The surface this nanobody covers combines a helical stretch, where hydrophobic side chains lie beside charged ones, with neighbouring loops and strand residues. It belongs to a Halobacteriales protein of the polyketide cyclase / dehydrase and lipid transport family. All structures and binding effects here are computed predictions, not experimental results.

Target sequence: MRTVEVSRFVAAPPAAVGNAVTAESLVAFEGTFSVRDVEEREGEWLVAASARGLDASFRVTETDAGWRVEQAGGAGPFETLTTEVSWRAENEGARVTATSTVSLGLPIAAVTDRIAAWKRRGELERFLDALADAV

Starting nanobody: QVQLQESGGGLVQAGGSLRLSCAASGRTYINIIMGWFRQAPGTEREFVAAIWWSDGDTYYADSVKGRFTISIDKAKNTVYLQMNSLKPEDTAVYYCAAFVKDPSGRSAAYWGQGTQVTVSS

Structure prediction before any mutation:
């Protein structure tokens, strides 16, 4: 199991960041999956997504500092995936932080989980770039 | 189950090139990652390269970066390893690996039988 953290300054107030970070954008901005459906259920959102013949489902919940995204059960590329996104005021904009914990559940986990962590870093960087462009 | 068959190994002089292929057959559910590992006598199996089936993102061991290229052909359910600027230390048995999801959503890994690559000085 590996944890990856990325952050970026966004030249927009925290309120604008908060409006742009949604259950849909948390999945779509990573650039891997297209969102097919978002369903809200009692304090959580279920996001159905797909990418070139791979279906995935994500459970999205609010946290005190932002949002949490989890790959739902076995529906997706990882064995486990949890991502937390938060932001705070910084200068005249916001600092947005994304942290992902990931496991593939494969033999030779020191190597295979490092590959998964590399993938997550790229996805989180794309998410932050897309968020910065959207505000 | 998934069966993996490597091909393209052989003997080559240092500085030369080889292209390995790995065809997947049988009923595969969903490929997540395909990749290459290698093992020289007296060593542990080491990672060489991987490709994410969904979007083609690649990852390489430092020892092969810039010399080896992994690619896929989804229509043929095949992964390739183009090996350029080969060195004697690249001599090993090369194994194809596939990481998939079964119908229950559980992760599973499959390995090929291996193909010998020998690089002479």
């Amino acid at each position: 199991m590996r944890t990856v953290e990325v952050s970026r300054f966004v030249a927009a107030p925290p309120a604008a960041v908060g409006n742009a970070v949604t259950a849909e954008s948390l999945v779509a901005f990573e650039g891997t999956f297209s969102v097919r459906d978002v369903e809200e259920r009692e304090g959580e959102w279920l996001v159905a997504a797909s990418a070139r013949g791979l279906d995935a489902s994500f459970r999205v919940t609010e946290t005190d500092a932002g949002w949490r995204v989890e790959q739902a059960g076995g529906a997706g590329p990882f064995e486990t995936l949890t991502t937390e996104v938060s932001w705070r005021a910084e200068n005249e904009g916001a600092r947005v932080t994304a942290t992902s914990t990931v496991s593939l559940g494969l033999p030779i986990a020191a190597v295979t989980d490092r590959i998964a962590a590399w993938k997550r870093r790229g996805e989180l960087e794309r998410f932050l770039d897309a968020l910065a462009d959207a505000v | 189950q998934v069966q993996l068959q490597e091909s393209g190994g052989g003997l080559v002089q240092a500085g030369g090139s080889l292209r390995l292929s790995c065809a997947a057959s049988g009923r595969t559910y969903i490929n997540i990652i395909m990749g290459w590992f290698r093992q020289a006598p007296g060593t542990e199996r080491e990672f060489v390269a991987a490709i994410w089936w969904s979007d083609g993102d690649t990852y390489y061991a430092d020892s092969v970066k810039g010399r080896f290229t992994i690619s896929i052909d989804k229509a043929k359910n095949t992964v390739y390893l183009q090996m350029n600027s080969l060195k004697p230390e690249d001599t090993a048995v090369y194994y194809c690996a596939a990481f998939v999801k079964d119908p229950s959503g559980r992760s599973a890994a499959y390995w090929g039988q291996g193909t010998q690559v020998t690089v002479s000085s």

Residues are numbered sequentially along each chain, without an antibody scheme. Every edit is made to the incumbent, the best binder so far.

Q: What does Ser107Ala do in CDR3?

A: Predicted binding is unchanged, so the starting design remains the incumbent. Serine's hydrogen bond to the backbone of target Leu104 gives way to a nonpolar contact with target Leu106. Binder Lys101 picks up a bond to that backbone, which may compensate.

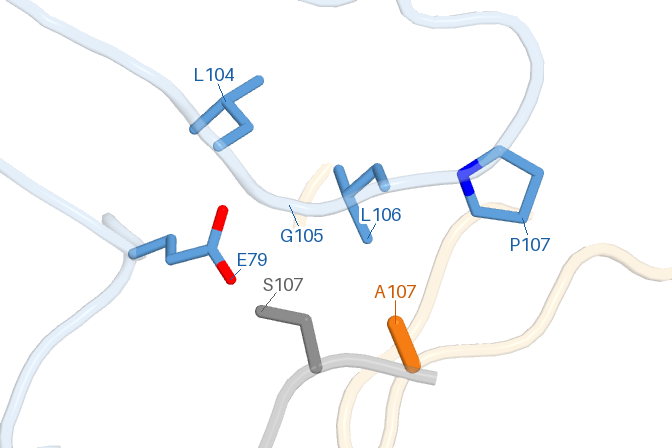
Ser107Ala near target Leu104 and Leu106, with the old side chain gray, the new one orange and target residues blue. The close-ups each come from a single predicted structure, whose polar contacts are dashed; the text follows the consensus of the predictions, so the two can differ.

Q: How do Trp52Glu and Ser54Leu fare together in CDR2?

A: They sharply reduce predicted binding, and the variant cannot be placed reliably. Binder Trp52 had rested against target Phe78, Ile115, Ala116 and Lys119, while Ser54 made a backbone hydrogen bond to target Arg52. A carboxylate probably suits the tryptophan's largely nonpolar site poorly, though neither edit is tested alone.

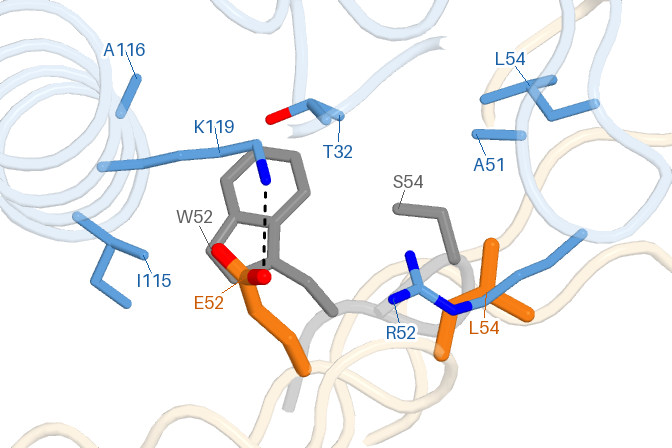
Trp52Glu and Ser54Leu with target Arg52, Ile115 and Lys119.

Q: What about Ala50Val, Ser54Lys and Tyr59Leu, all in CDR2?

A: Predicted binding is greatly reduced, with no dependable pose to inspect. Binder Ala50 and Tyr59 had both touched target Ile115, and the tyrosine also met target Trp118 and hydrogen-bonded to Arg114. Reshaping these side chains may spoil the fit against the helix.

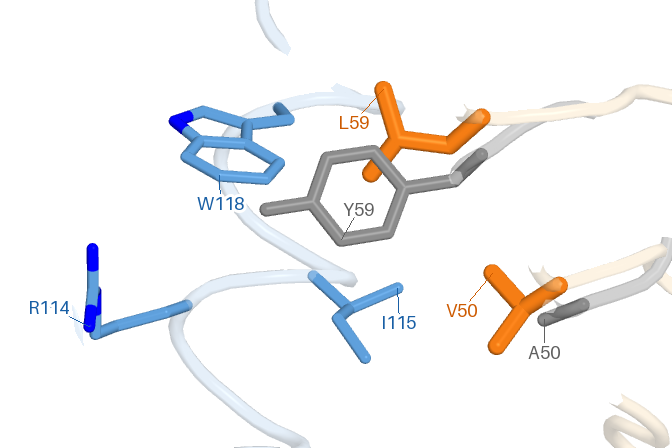
Tyr59Leu and Ala50Val beside target Arg114, Ile115 and Trp118.

Q: What happens with Tyr59Phe alone?

A: It leaves predicted binding about the same and is not kept. The hydrogen bond to target Arg114 disappears, but the ring still lies against target Ile115 and Trp118 and now meets Lys119. The hydroxyl appears dispensable.

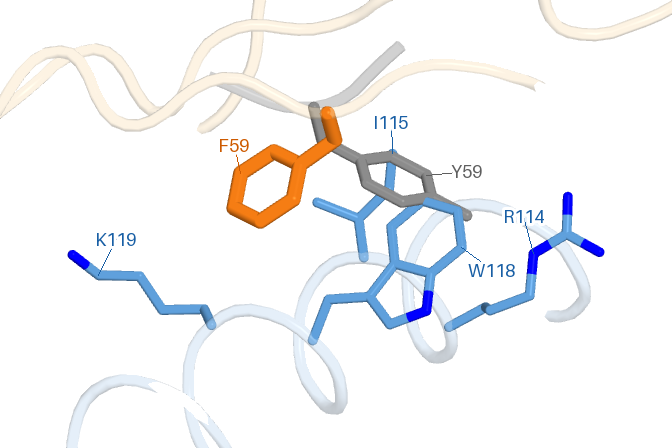
Tyr59Phe with target Arg114, Ile115, Trp118 and Lys119.

Q: How does Ser107Gly fare in CDR3?

A: Predicted binding improves, making this the incumbent. Glycine gives up the hydrogen bond to target Leu104 and only grazes that loop. However, binder Ile32, Trp52 and Phe99 gain contacts with target Leu106, Leu104 and Pro107, respectively. Since alanine brought no benefit, glycine's flexibility or minimal size may help its neighbours settle.

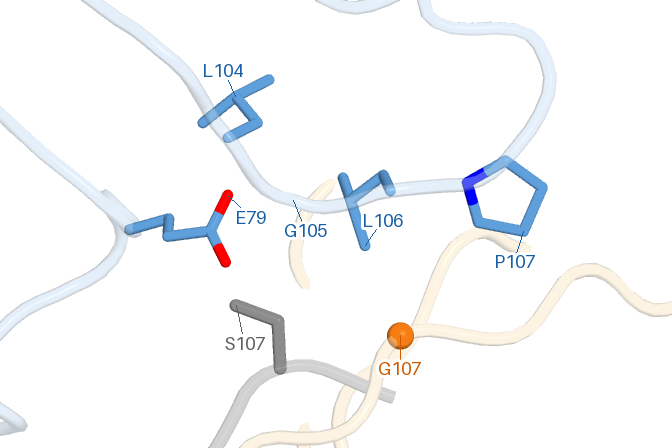
Ser107Gly beside the target loop from Leu104 to Pro107.

Q: What follows from Ile32Tyr in CDR1 with Trp52Arg in CDR2?

A: A large reduction in predicted binding follows, and no trustworthy pose emerges. Binder Ile32 had touched target Pro77 and Leu106, and the tryptophan had met target Phe78, Leu104, Ile115 and Lys119. Arginine would bring positive charge to a greasy site beside a lysine, while tyrosine may crowd the loops.

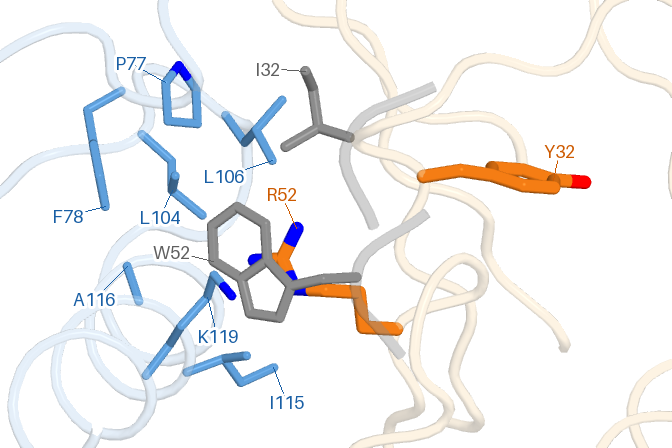
Trp52Arg and Ile32Tyr among target Pro77, Leu106, Ile115 and Lys119.

Q: What if Tyr59Thr in CDR2 joins Gly107Ala and Ala109Trp in CDR3?

A: Predicted binding is strongly reduced, and the binder's placement becomes uncertain. The variant shortens a side chain lying on the target helix, removes the helpful glycine and adds bulk where binder Ala109 met target Pro107. Any of these could contribute.

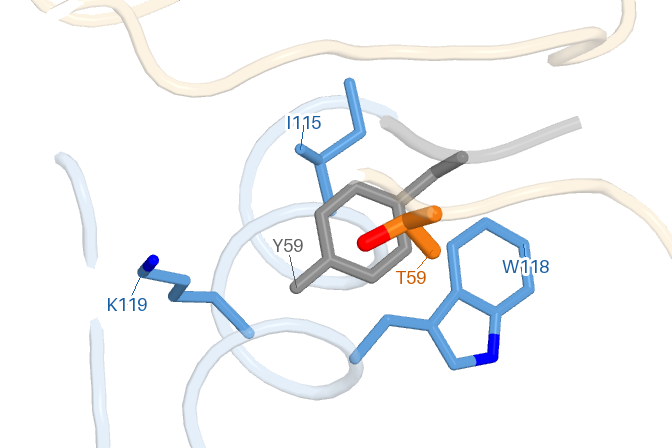
Tyr59Thr with target Ile115, Trp118 and Lys119.

Q: What do Ser54Phe in CDR2 and Ala108Tyr in CDR3 do?

A: They improve predicted binding, and both enter the incumbent. The phenylalanine presses against target Leu54, which serine had only brushed, while the tyrosine, like alanine, hardly reaches target Leu106 and Pro107. Binder Asp57 also forms a salt bridge with target Arg126. The new hydrophobic contact is a plausible cause, but the edits are not separated.

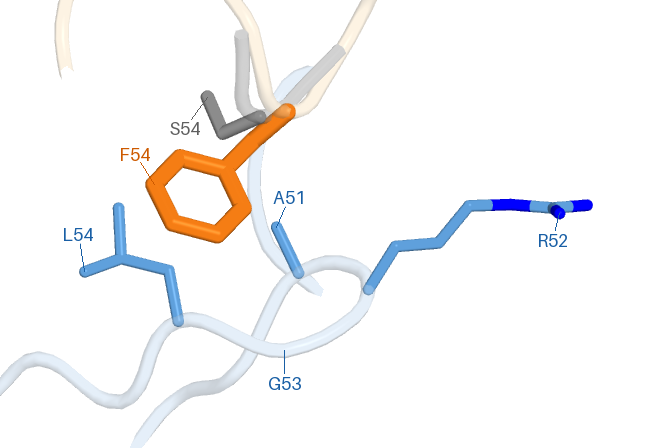
Ser54Phe near target Ala51, Arg52 and Leu54.

Q: How does CDR2 respond to Trp52Phe, Gly56Ala and Thr58Ala?

A: Predicted binding is improved, and all three are carried forward. The smaller ring loses target Ala116 but retains Leu104, Ile115 and Lys119, and binder Phe54 now reaches target Ala51. Binder Ala56 merely skims target Arg52, and binder Ala58 makes no lasting contact. The loop may seat better as a whole, though no single edit can be credited.

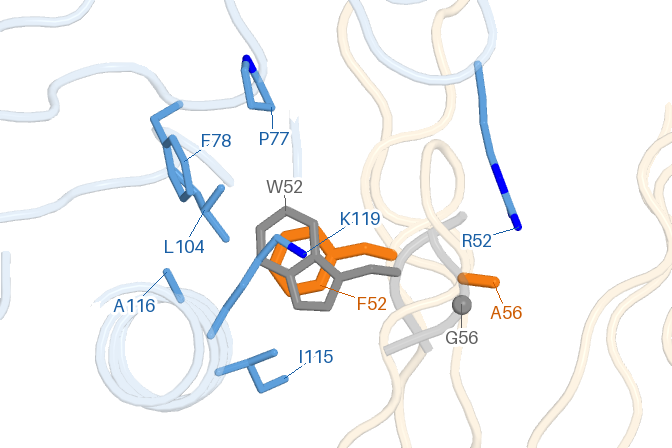
Trp52Phe and Gly56Ala with target Arg52, Leu104, Ile115 and Lys119.

Q: What comes of Asp55Asn, Asp57Arg and Tyr59Asp in CDR2?

A: Predicted binding is much reduced. Both original aspartates had formed salt bridges with target Lys119. These vanish, and the arginine sits near the like-charged target Arg126. Binder Asp59 pairs with target Arg114, apparently too little compensation, while binder Phe54 loses target Thr32, Ala51 and Pro77.

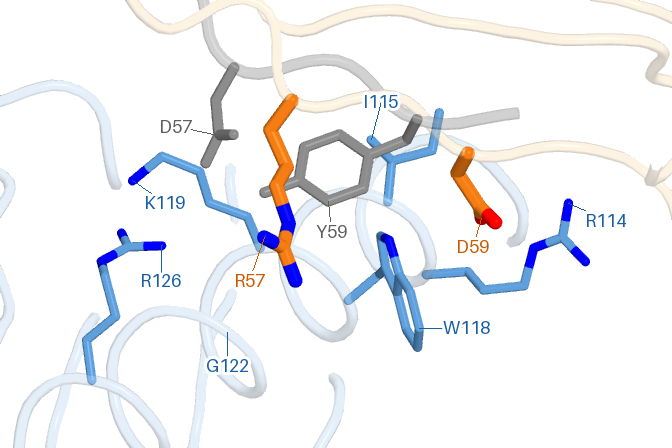
Tyr59Asp and Asp57Arg near target Arg114, Lys119 and Arg126.

Q: And Ala56His in CDR2 with Tyr108Gly in CDR3?

A: The pair reduces predicted binding. Histidine loses alanine's faint contact with target Arg52, and glycine stays at the edge of target Pro107, as tyrosine did. These small contact changes do not explain the result.

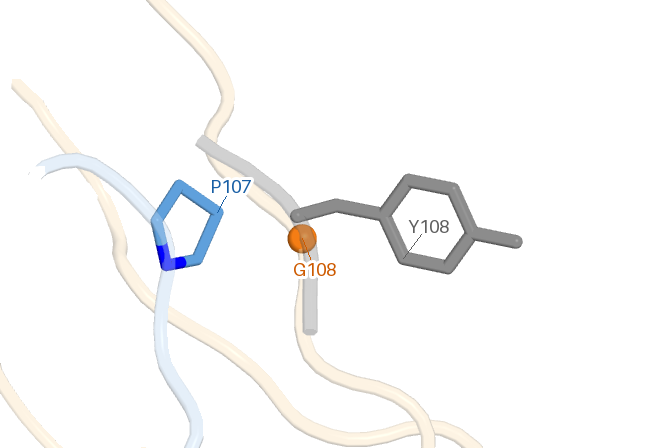
Tyr108Gly beside target Pro107.

Q: What is the effect of Phe52Glu and Tyr59Trp in CDR2 with Val100Trp in CDR3?

A: Predicted binding is severely reduced. Glutamate forms a salt bridge with target Lys119 but gives up the ring's contacts with target Leu104 and Ile115. Both tryptophans keep their predecessors' partners. Lost hydrophobic packing at binder position 52 is therefore the likeliest cause, consistent with the earlier charged replacements there.

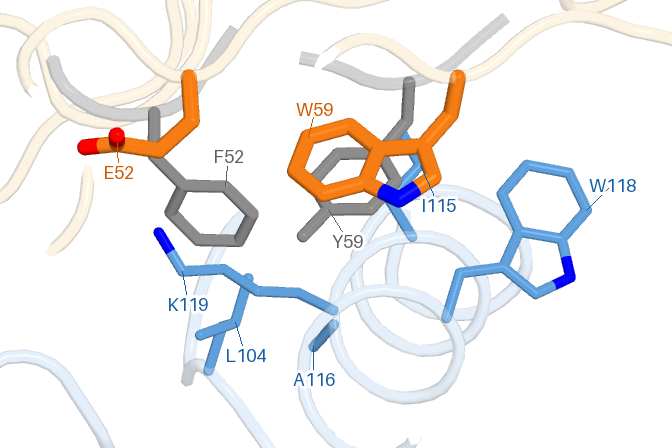
Tyr59Trp and Phe52Glu with target Leu104, Ile115, Trp118 and Lys119.

Q: How do Ala56Val in CDR2 and Lys101Leu and Gly107Tyr in CDR3 fare?

A: Together they reduce predicted binding, and the pose shifts. Tyrosine lies against target Gly74, Phe78 and Glu79 and hydrogen-bonds to the nearby backbone. Meanwhile, the lysine's bond to target Leu104 is lost, as is packing on target Leu104 and Leu106. The new contacts seem a poor trade for that loop.

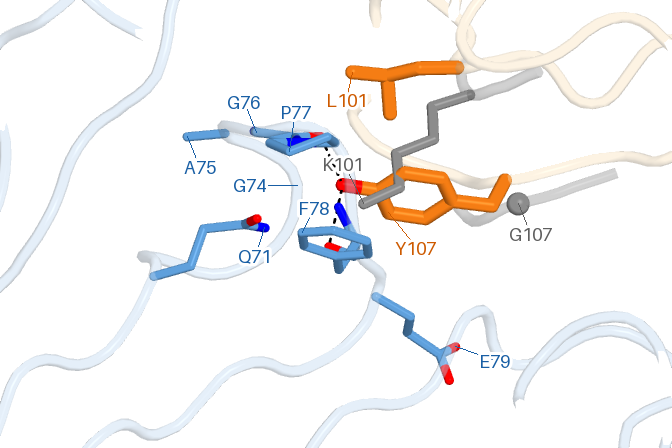
Gly107Tyr and Lys101Leu near target Gly74, Phe78 and Glu79, with the old binder laid onto the new pose.

Q: What does Tyr108Asn do in CDR3?

A: Predicted binding holds steady, and the incumbent stays. Either side chain only brushes target Pro107, suggesting that the ring is unnecessary here. A new salt bridge from binder Lys101 to target Glu79 brings no evident gain.

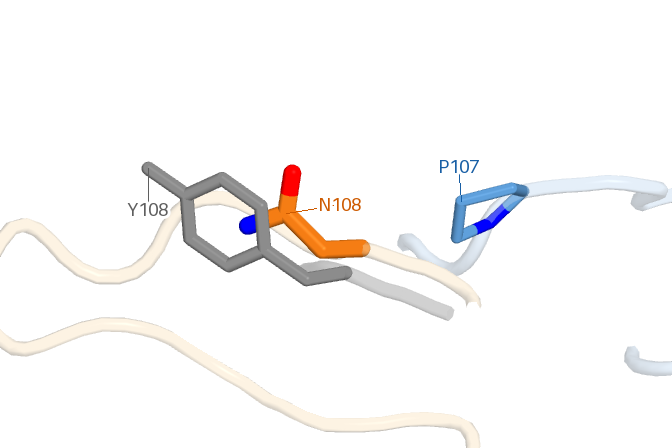
Tyr108Asn beside target Pro107.

Q: What about Asp55Asn on its own in CDR2?

A: Predicted binding is reduced. Asparagine hydrogen-bonds to target Thr32 and Lys119 and removes a like charge near target Glu123, but it cannot keep the salt bridge to Lys119. That charge pairing appears to outweigh the nearby repulsion.

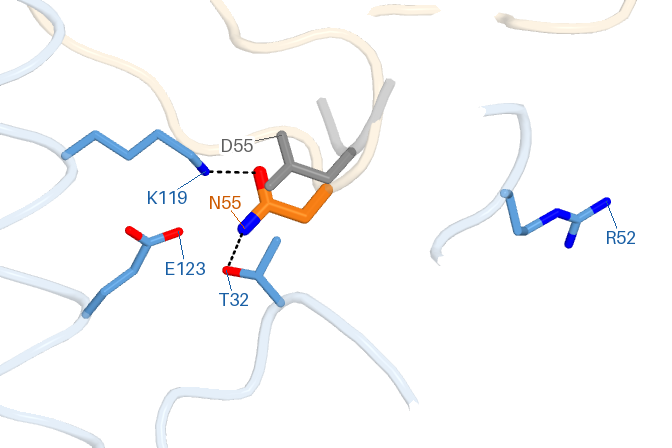
Asp55Asn among target Thr32, Lys119 and Glu123.

Q: How does Val100Met fare in CDR3?

A: There is no clear change in predicted binding, so valine stays. Both residues scarcely reach target Leu106, and the longer chain seems to find nothing more to grip.

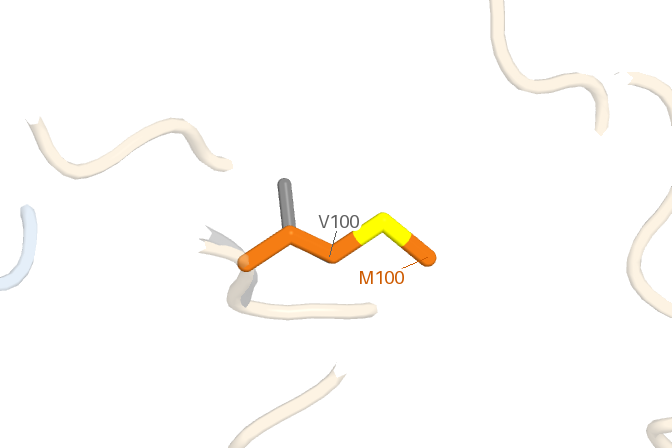
Val100Met, with no target residue close enough to be drawn.

Q: What happens with Tyr59Ile in CDR2?

A: Predicted binding is essentially unchanged, and tyrosine is retained. Isoleucine covers the same target residues, Ile115, Trp118 and Lys119, so hydrophobic contact seems to matter here more than aromaticity.

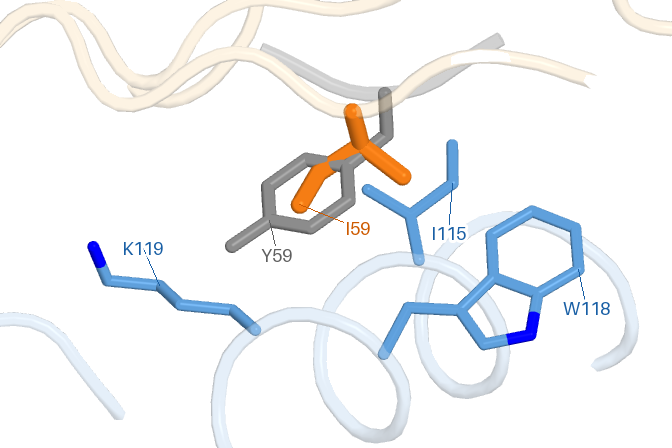
Tyr59Ile against target Ile115, Trp118 and Lys119.

Q: Which design is best overall?

A: It is the incumbent carrying Trp52Phe, Ser54Phe, Gly56Ala, Thr58Ala, Ser107Gly and Ala108Tyr. Its predicted binding is greatly improved over the start, and its interface is modelled with confidence.

Final nanobody: QVQLQESGGGLVQAGGSLRLSCAASGRTYINIIMGWFRQAPGTEREFVAAIFWFDADAYYADSVKGRFTISIDKAKNTVYLQMNSLKPEDTAVYYCAAFVKDPSGRGYAYWGQGTQVTVSS

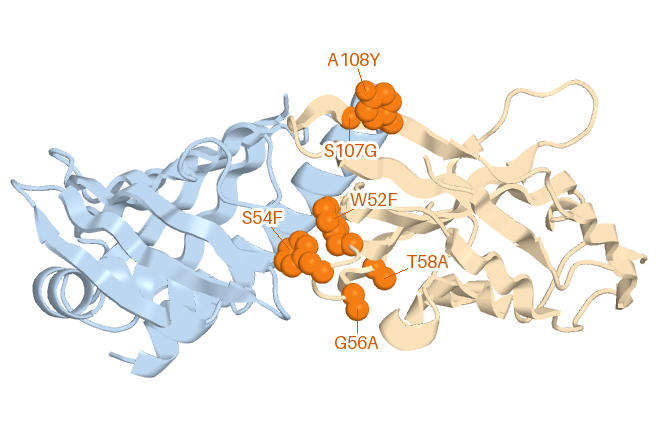
The final complex, with the target pale blue, the binder pale orange and side chains that differ from the start as orange spheres.

Q: What does this target want from a binder?

A: The predictions favor hydrophobic coverage supported by acidic side chains. Binder Phe52 spans target Leu104 and Ile115, binder Phe54 covers the patch around target Ala51, Leu54 and Pro77, and binder Asp55 and Asp57 pair with target Lys119. Binder position 59 accepts tyrosine, phenylalanine or isoleucine against the helix.

Along the target loop from Leu104 to Ile108, the favored arrangement uses binder Ile32, Phe99, Lys101, Ala109 and Trp111, with glycine at 107. The binder's framework Phe37 and Phe47, never edited, meet target Val111, while peripheral binder positions 100 and 108 tolerate some change.

The predictions argue against neutralizing binder Asp55. Less directly, since the evidence comes from combined edits, they also disfavor a charge at binder position 52, a positive charge at 57 and bulk at 107.